# Sequence changes in a minibinder against a Bacillota dUTPase

The chosen site on this Bacillota dUTPase posed a mixed chemical problem. Its helices carried many carboxylates, which are costly to remove from water, while an adjoining loop offered backbone groups and small nonpolar patches. A 92-residue minibinder had to accommodate both surfaces. All structures and binding effects described here came from prediction, not from experiment.

Target sequence: MNLKNLFVMQEKLDEYIINQHNLQDKPLLPQKLLALQVEIAELANETRCFKYWSTKGPSSKDVILEEYVDCLHFILTIGLEKNYTDISLTIPDVSLQADITDKFTNLYIDVNDFIICPSKDHYQTLFEDFLLLGKYLNFTDEDIEKGYHKKNFINHQRQVIGY

Starting binder: QIRRLRTHVQRVRAYPNPDGSVTFRAEDGSRTLYLPSAEEFRRLVLEGPLRYPAPATIDDGSPVLVTSATLYREFPEEGYAEARIRYLRWED

Predicted complex (target, then binder):
């Protein structure tokens, strides 16, 4: 996955939003972190992994990928705000079945760790565990990159028309 | 002076020891942690967060709680595994 390109694309969108809304001097980290937490919940809802009372299966792969990419957008803009863009991520070998509910719980722990201590190490851990979740959801790097490119374009269009 | 409970993430080499313990050596050389049971390490890797933390000690003798572990890869010929641990420590 080309992280440098993802950060460049996100930075361009962020600059456009900042200029359109006159946010040049406004710290936005609390808003971005709350937004990330909301998007993680929306992703979990589409997987339905925690719904032990239901027999309904998860949403389609495309619907789940869209929510996954929404999370990725906020992870990237958080990294840009902290200037944590020169990072090295190591993704564990996926050799065991995993409880997806545990992976979501772990991701919320990572967000909380970053809120309490916004270090580069905690940011890298959050991003690594997010990418690991993507592997457990059966997304390739190409799936994620194509989904991000599509969503980034839509987000630019919404800024141009004011929505 | 206020003491705080801090969470730490650390990339480590995990060395299983003959007595059944595990030594975690930080990849950056900053720290060593001693986990008394390799079964606790395996449990942390397999069972995910919010199970039972594993008591450990750091190289200055201070107690810590290892709350999770992520296994990256194993190097059996070299006698270690690459992992990341999450642990809690009281700090000044």
């Amino acid at each position: 996955m080309n992280l440098k390109n993802l950060f460049v694309m996100q930075e361009k969108l962020d600059e456009y939003i900042i200029n359109q809304h006159n946010l040049q001097d406004k710290p936005l980290l609390p808003q971005k972190l709350l937004a990330l937490q909301v998007e993680i919940a929306e992703l979990a809802n589409e997987t339905r992994c925690f719904k032990y009372w239901s027999t309904k299966g998860p949403s389609s792969k495309d619907v789940i990928l869209e929510e996954y990419v929404d999370c990725l957008h906020f992870i990237l803009t958080i990294g840009l705000e902290k200037n944590y863009t020169d990072i090295s991520l190591t993704i564990p070998d996926v050799s065991l079945q995993a409880d997806i509910t545990d992976k979501f719980t772990n991701l919320y722990i990572d967000v909380n760790d970053f809120i309490i201590c916004p270090s580069k190490d905690h940011y890298q851990t959050l991003f690594e565990d997010f990418l690991l979740l993507g592997k457990y959801l059966n997304f390739t790097d190409e799936d994620i990159e194509k989904g991000y490119h599509k969503k980034n374009f839509i987000n630019h269009q919404r800024q141009v028309i004011g929505y | 002076q206020i003491r705080r409970l801090r969470t730490h993430v650390q990339r480590v080499r995990a060395y299983p020891n003959p007595d059944g313990s595990v030594t975690f050596r930080a990849e950056d050389g900053s720290r060593t942690l001693y986990l008394p049971s390799a079964e606790e390490f395996r449990r942390l890797v397999l069972e995910g967060p919010l199970r039972y933390p594993a008591p450990a000690t750091i190289d200055d003798g201070s107690p810590v709680l290892v709350t999770s572990a992520t296994l990256y890869r194993e190097f059996p010929e070299e006698g270690y595994a690459e992992a990341r641990i999450r642990y809690l420590r009281w700090e000044d």

Initially, binder residues V9, R84 and R86 lay against the target's helices, binder P49 covered a helical patch around target T105, and binder R11, T70 and Y72 met the loop. Each trial mutated the best binder so far, called the parent sequence, and was compared with it.

## L50Q

L50Q left predicted binding about the same. The binder's loop leucine had rested against target T105, whereas glutamine hydrogen-bonded to target D102, and binder P49 also lost contact with T105. The polar gain may have offset the lost packing. The mutation was not kept.

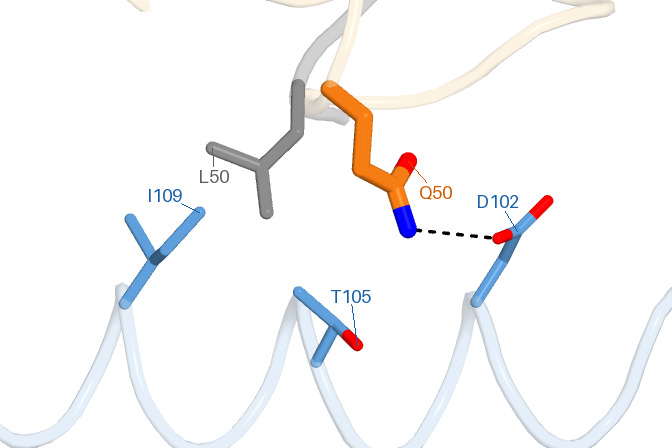
L50Q is shown near target D102, T105 and I109, with the old side chain gray, the new one orange and target residues blue. Throughout, dashed lines are the polar contacts of just the one model drawn; a bond that most other predictions lack is treated as absent in the text.

## R73M

With R73M, predicted binding was weaker. This strand 5 arginine had only grazed target T90, I91 and D93, and the mutant could not be placed reliably. Losing a positive charge near D93 may have mattered, although such light contacts explained little.

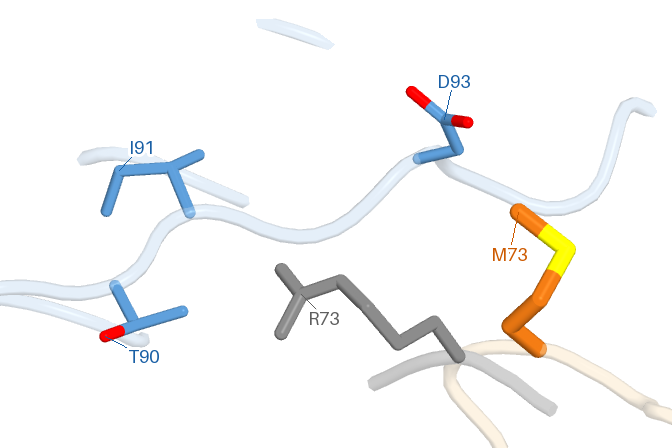
R73M is shown with target T90, I91 and D93.

## R6W/T7Y

R6W/T7Y was predicted to bind worse. In binder strand 1, R6 had no consistent partner and T7 lay against target D113. The mutant's binding position was uncertain. The aromatic rings may have crowded the interface, but neither mutation could be blamed individually.

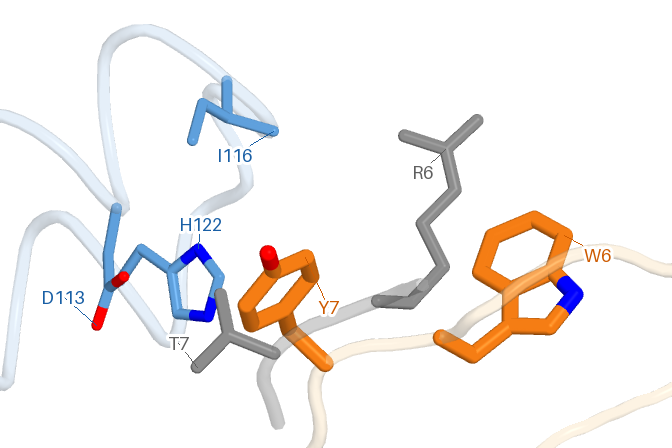
R6W/T7Y is shown with target D113, I116 and H122.

## L71A/Y72E

The predicted effect of L71A/Y72E was strongly negative, and no dependable complex emerged. In binder strand 5, L71 had merely brushed target P92. Y72 had covered target T90 and P92, paired its backbone with D93 and hydrogen-bonded to E128. Glutamate would remove the ring and bring negative charge near E128, a plausible cause, though L71A may have contributed.

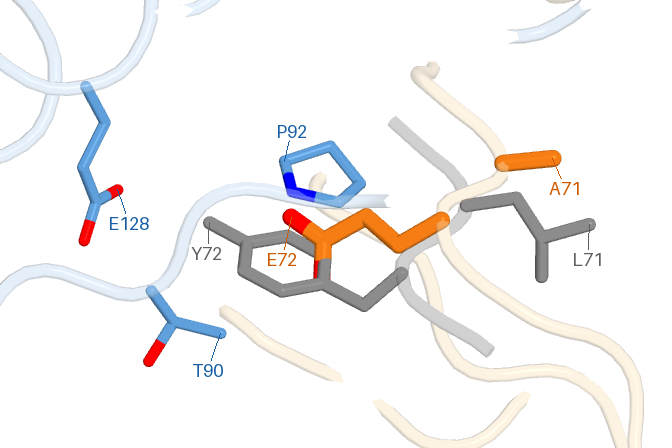
L71A/Y72E is shown with target T90, P92 and E128.

## V9M/T70S

V9M/T70S was expected to be a much weaker binder. V9, in binder strand 1, had nestled against target D121, H122 and T125, while T70, in strand 5, touched target P92. The new arrangement was unresolved. Methionine may have been too long, or serine may have given up useful packing; both mutations also removed branching that favors strands.

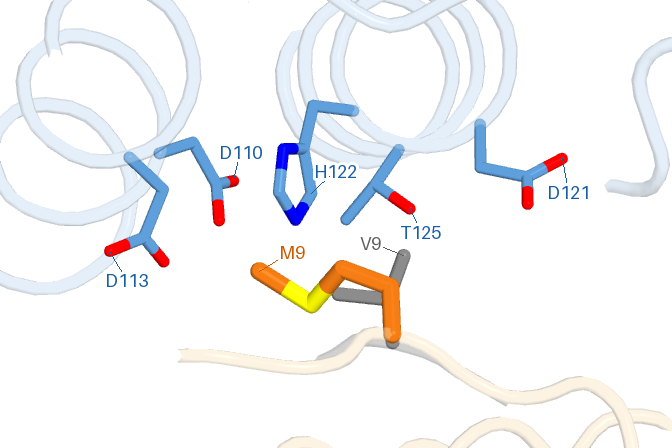
V9M is shown with target D110, D113, D121, H122 and T125.

## E47N/Y72N

Predicted binding weakened with E47N/Y72N, again without a reliable placement. Binder loop residue E47 had made only marginal contact with target D102. Asparagine, like glutamate, could not reproduce the Y72 ring over target T90 and P92, which suggested a need for that ring, although neither substitution was tested alone.

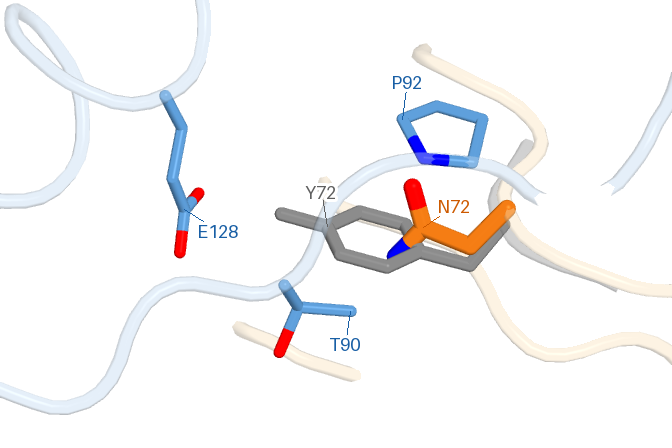
Y72N is shown with target T90, P92 and E128.

## S68R

S68R was predicted to bind better and became the parent sequence. The serine in binder strand 5 had made no lasting contact. Arginine lay along target N106, hydrogen-bonded to it, including its backbone, and formed salt bridges with target D110 and D129. Binder R86 relinquished its bonds to N106 and D110. The long, positive side chain apparently served this acidic patch well enough to outweigh that loss.

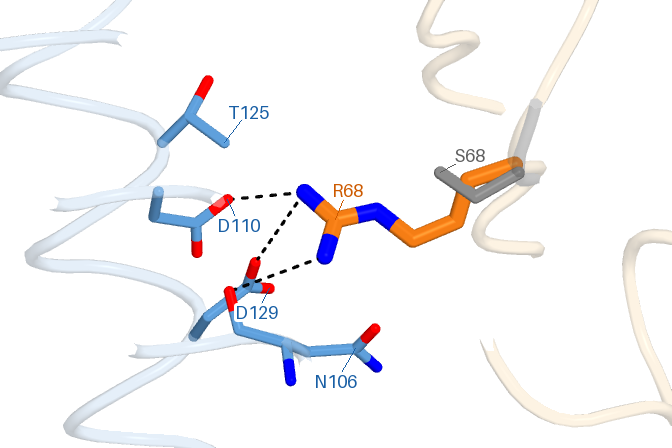
S68R is shown with target N106, D110, T125 and D129.

## R11P/R84G

R11P/R84G was expected to hurt binding severely. Binder R11, in strand 1, had hydrogen-bonded to target T90, and R84, in strand 6, had lain against target T125 while bridging to E128 and D129. The mutant's contacts could not be established. Both positive charges were gone, and proline and glycine could each have destabilized a strand.

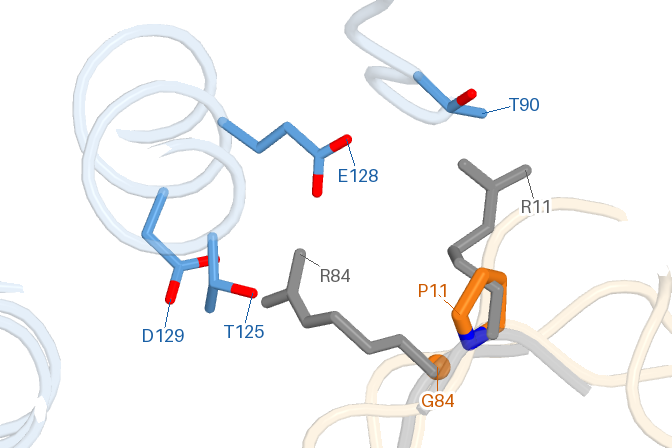
R11P/R84G is shown with target T90, T125, E128 and D129.

## T7S/P49S

T7S/P49S had no clear predicted effect and was not retained. At binder position 7, serine replaced faint contacts with target D113 and H122 by hydrogen bonds. In the binder loop, S49 hydrogen-bonded to target D102 but gave up the proline's packing against D102, T105, N106 and I109. The gains and losses may have cancelled.

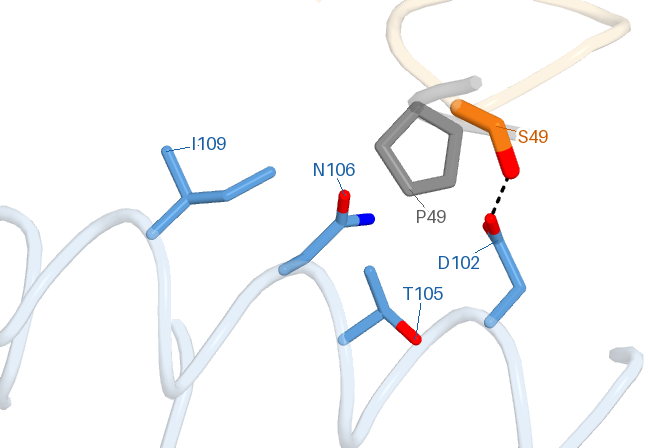
P49S is shown with target D102, T105, N106 and I109.

## G48A/R68F

The predicted effect of G48A/R68F was negative. In the binder loop, A48 made closer contact with target D102 than glycine had, while L50 gained packing and P49 lost some. Binder F68 still touched target N106 but lacked the arginine's hydrogen bonds and its salt bridges to D110 and D129. Bulk alone probably could not replace charge, although G48A was not assessed separately.

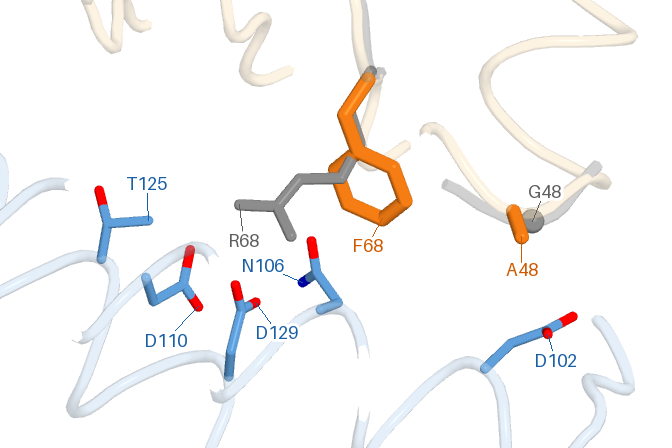
G48A/R68F is shown with target D102, N106, D110, T125 and D129.

## R68G/R84K

R68G/R84K was predicted to bind far worse, with no trustworthy model of the complex. Glycine removed the binder side chain that had engaged target N106, D110 and D129. Lysine preserved the charge at binder position 84, but may have spanned target E128 and D129 less well than arginine's broad guanidinium group.

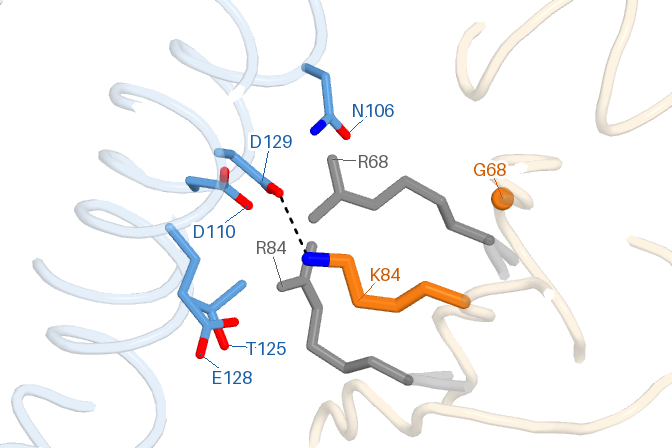
R68G/R84K is shown with target N106, D110, T125, E128 and D129.

## T7I

Predicted binding was essentially unchanged by T7I, so the parent sequence stood. Isoleucine pressed more closely than threonine against target D113 and H122 and made a backbone hydrogen bond to H122. Binder R68, however, lost its bond to the target N106 backbone, perhaps cancelling the gain.

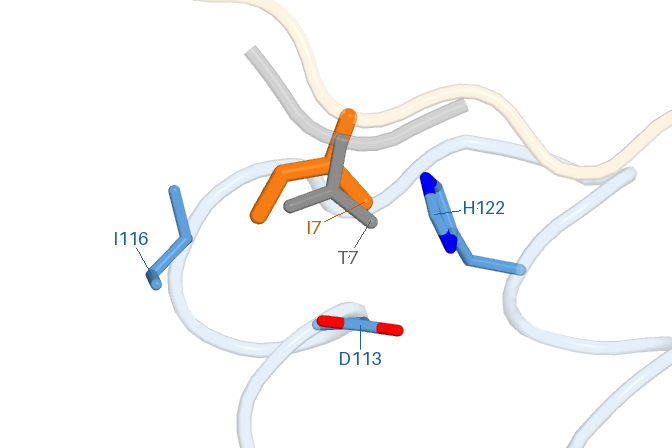
T7I is shown with target D113, I116 and H122.

## R68G

R68G alone was expected to be a weaker binder. Glycine retained none of the arginine's interactions with target N106, D110 and D129, and binder R86 recovered its salt bridge to D110 without making up the difference. The decline was smaller than with R68G/R84K, implying that R84K had added to that loss.

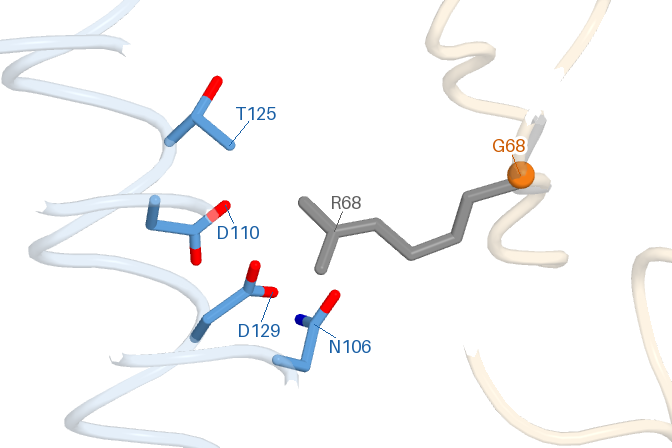
R68G is shown with target N106, D110, T125 and D129.

## T7E

With T7E, predicted binding was much weaker. The binder threonine had sat at the edge of target D113 and H122; the mutant could not be positioned with confidence. Repulsion from D113 was a likely explanation, since neutral serine and isoleucine had been tolerated.

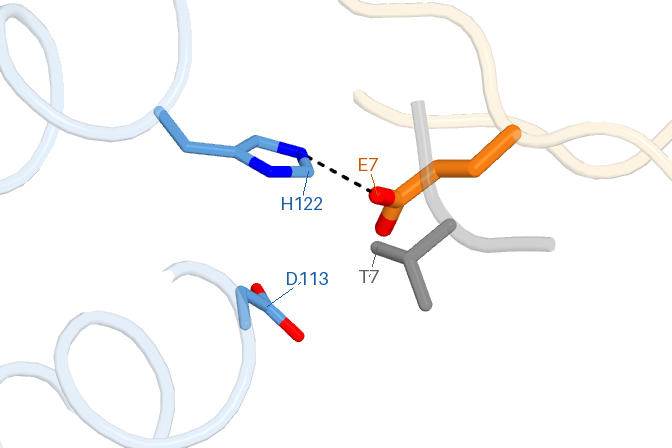
T7E is shown with target D113 and H122.

## R11K/I58L

R11K/I58L was expected to help and was carried forward. Binder K11 kept the hydrogen bond to target T90, added one to the S88 backbone and formed a salt bridge with E128. Position 58, in binder strand 4, stayed out of steady contact. Elsewhere, binder E47 paired with target K103, binder E47 and R51 hydrogen-bonded to target N106, and binder P49 lost much of its packing. Lysine's new partners offered a plausible explanation, but an indirect effect of I58L remained possible.

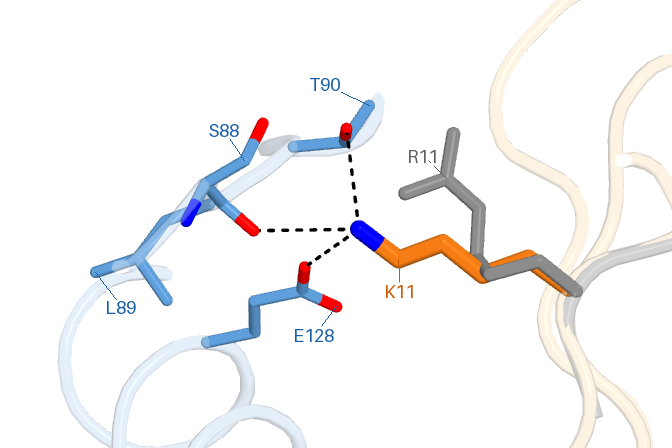
R11K is shown with target S88, L89, T90 and E128.

## T7V/E27L

Predicted binding was stronger with T7V/E27L, which was also adopted. In the parent sequence, binder T7 now touched target D113 and H122. Valine kept the packing and backbone hydrogen bond with H122 but left D113, and binder R68 regained its bond to the target N106 backbone. Binder loop position 27 had no stable target contact before or after. Valine's fit or the removal of a negative charge could have helped; the contacts did not settle the cause.

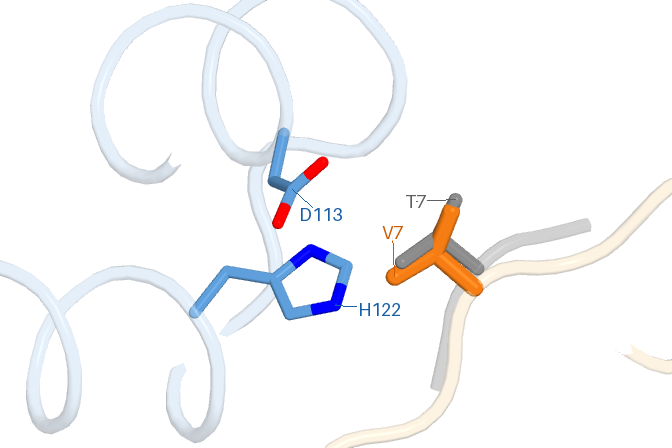
T7V is shown with target D113 and H122.

## The resulting binder

The best design combined T7V/R11K/E27L/I58L/S68R. Its interface was modelled with confidence, and it was predicted to bind far better than the starting design.

Final binder: QIRRLRVHVQKVRAYPNPDGSVTFRALDGSRTLYLPSAEEFRRLVLEGPLRYPAPATLDDGSPVLVTRATLYREFPEEGYAEARIRYLRWED

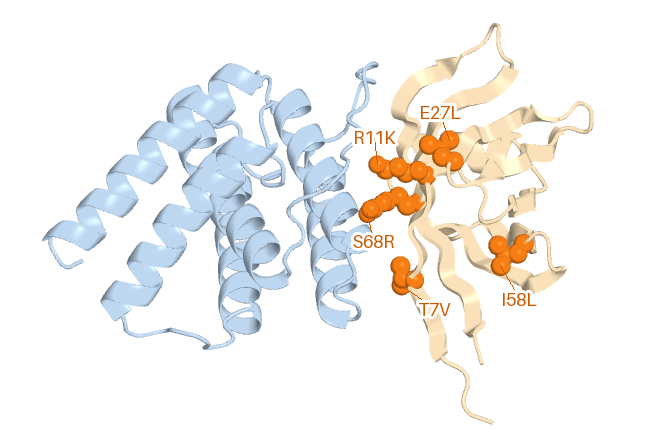
The whole final complex is shown with the target pale blue, the binder pale orange and side chains that differ from the start as orange spheres.

## What the predictions favored

The predictions favored positive side chains facing the target's carboxylates. The clearest case was binder R68, which engaged target N106, D110 and D129. Binder R84 paired with target E128 and D129, R86 with D113, and K11 with E128.

At the target loop, the preferred designs kept binder Y72 over T90 and P92, and binder R73 finally paired with target D93. Compact, neutral residues at binder positions 7 and 9 suited the surface around target H122, while polar binder residues E47 and R51 served the region from target D102 to N106.

The predictions argued against an acid at binder position 7 and against removing R68 or R73. Less certainly, because the mutations came in pairs, they disfavored replacing Y72 or R84, enlarging V9, and putting aromatic rings at positions 6 and 7. Exchanging packing for hydrogen bonds at binder positions 49 and 50 brought no evident predicted benefit.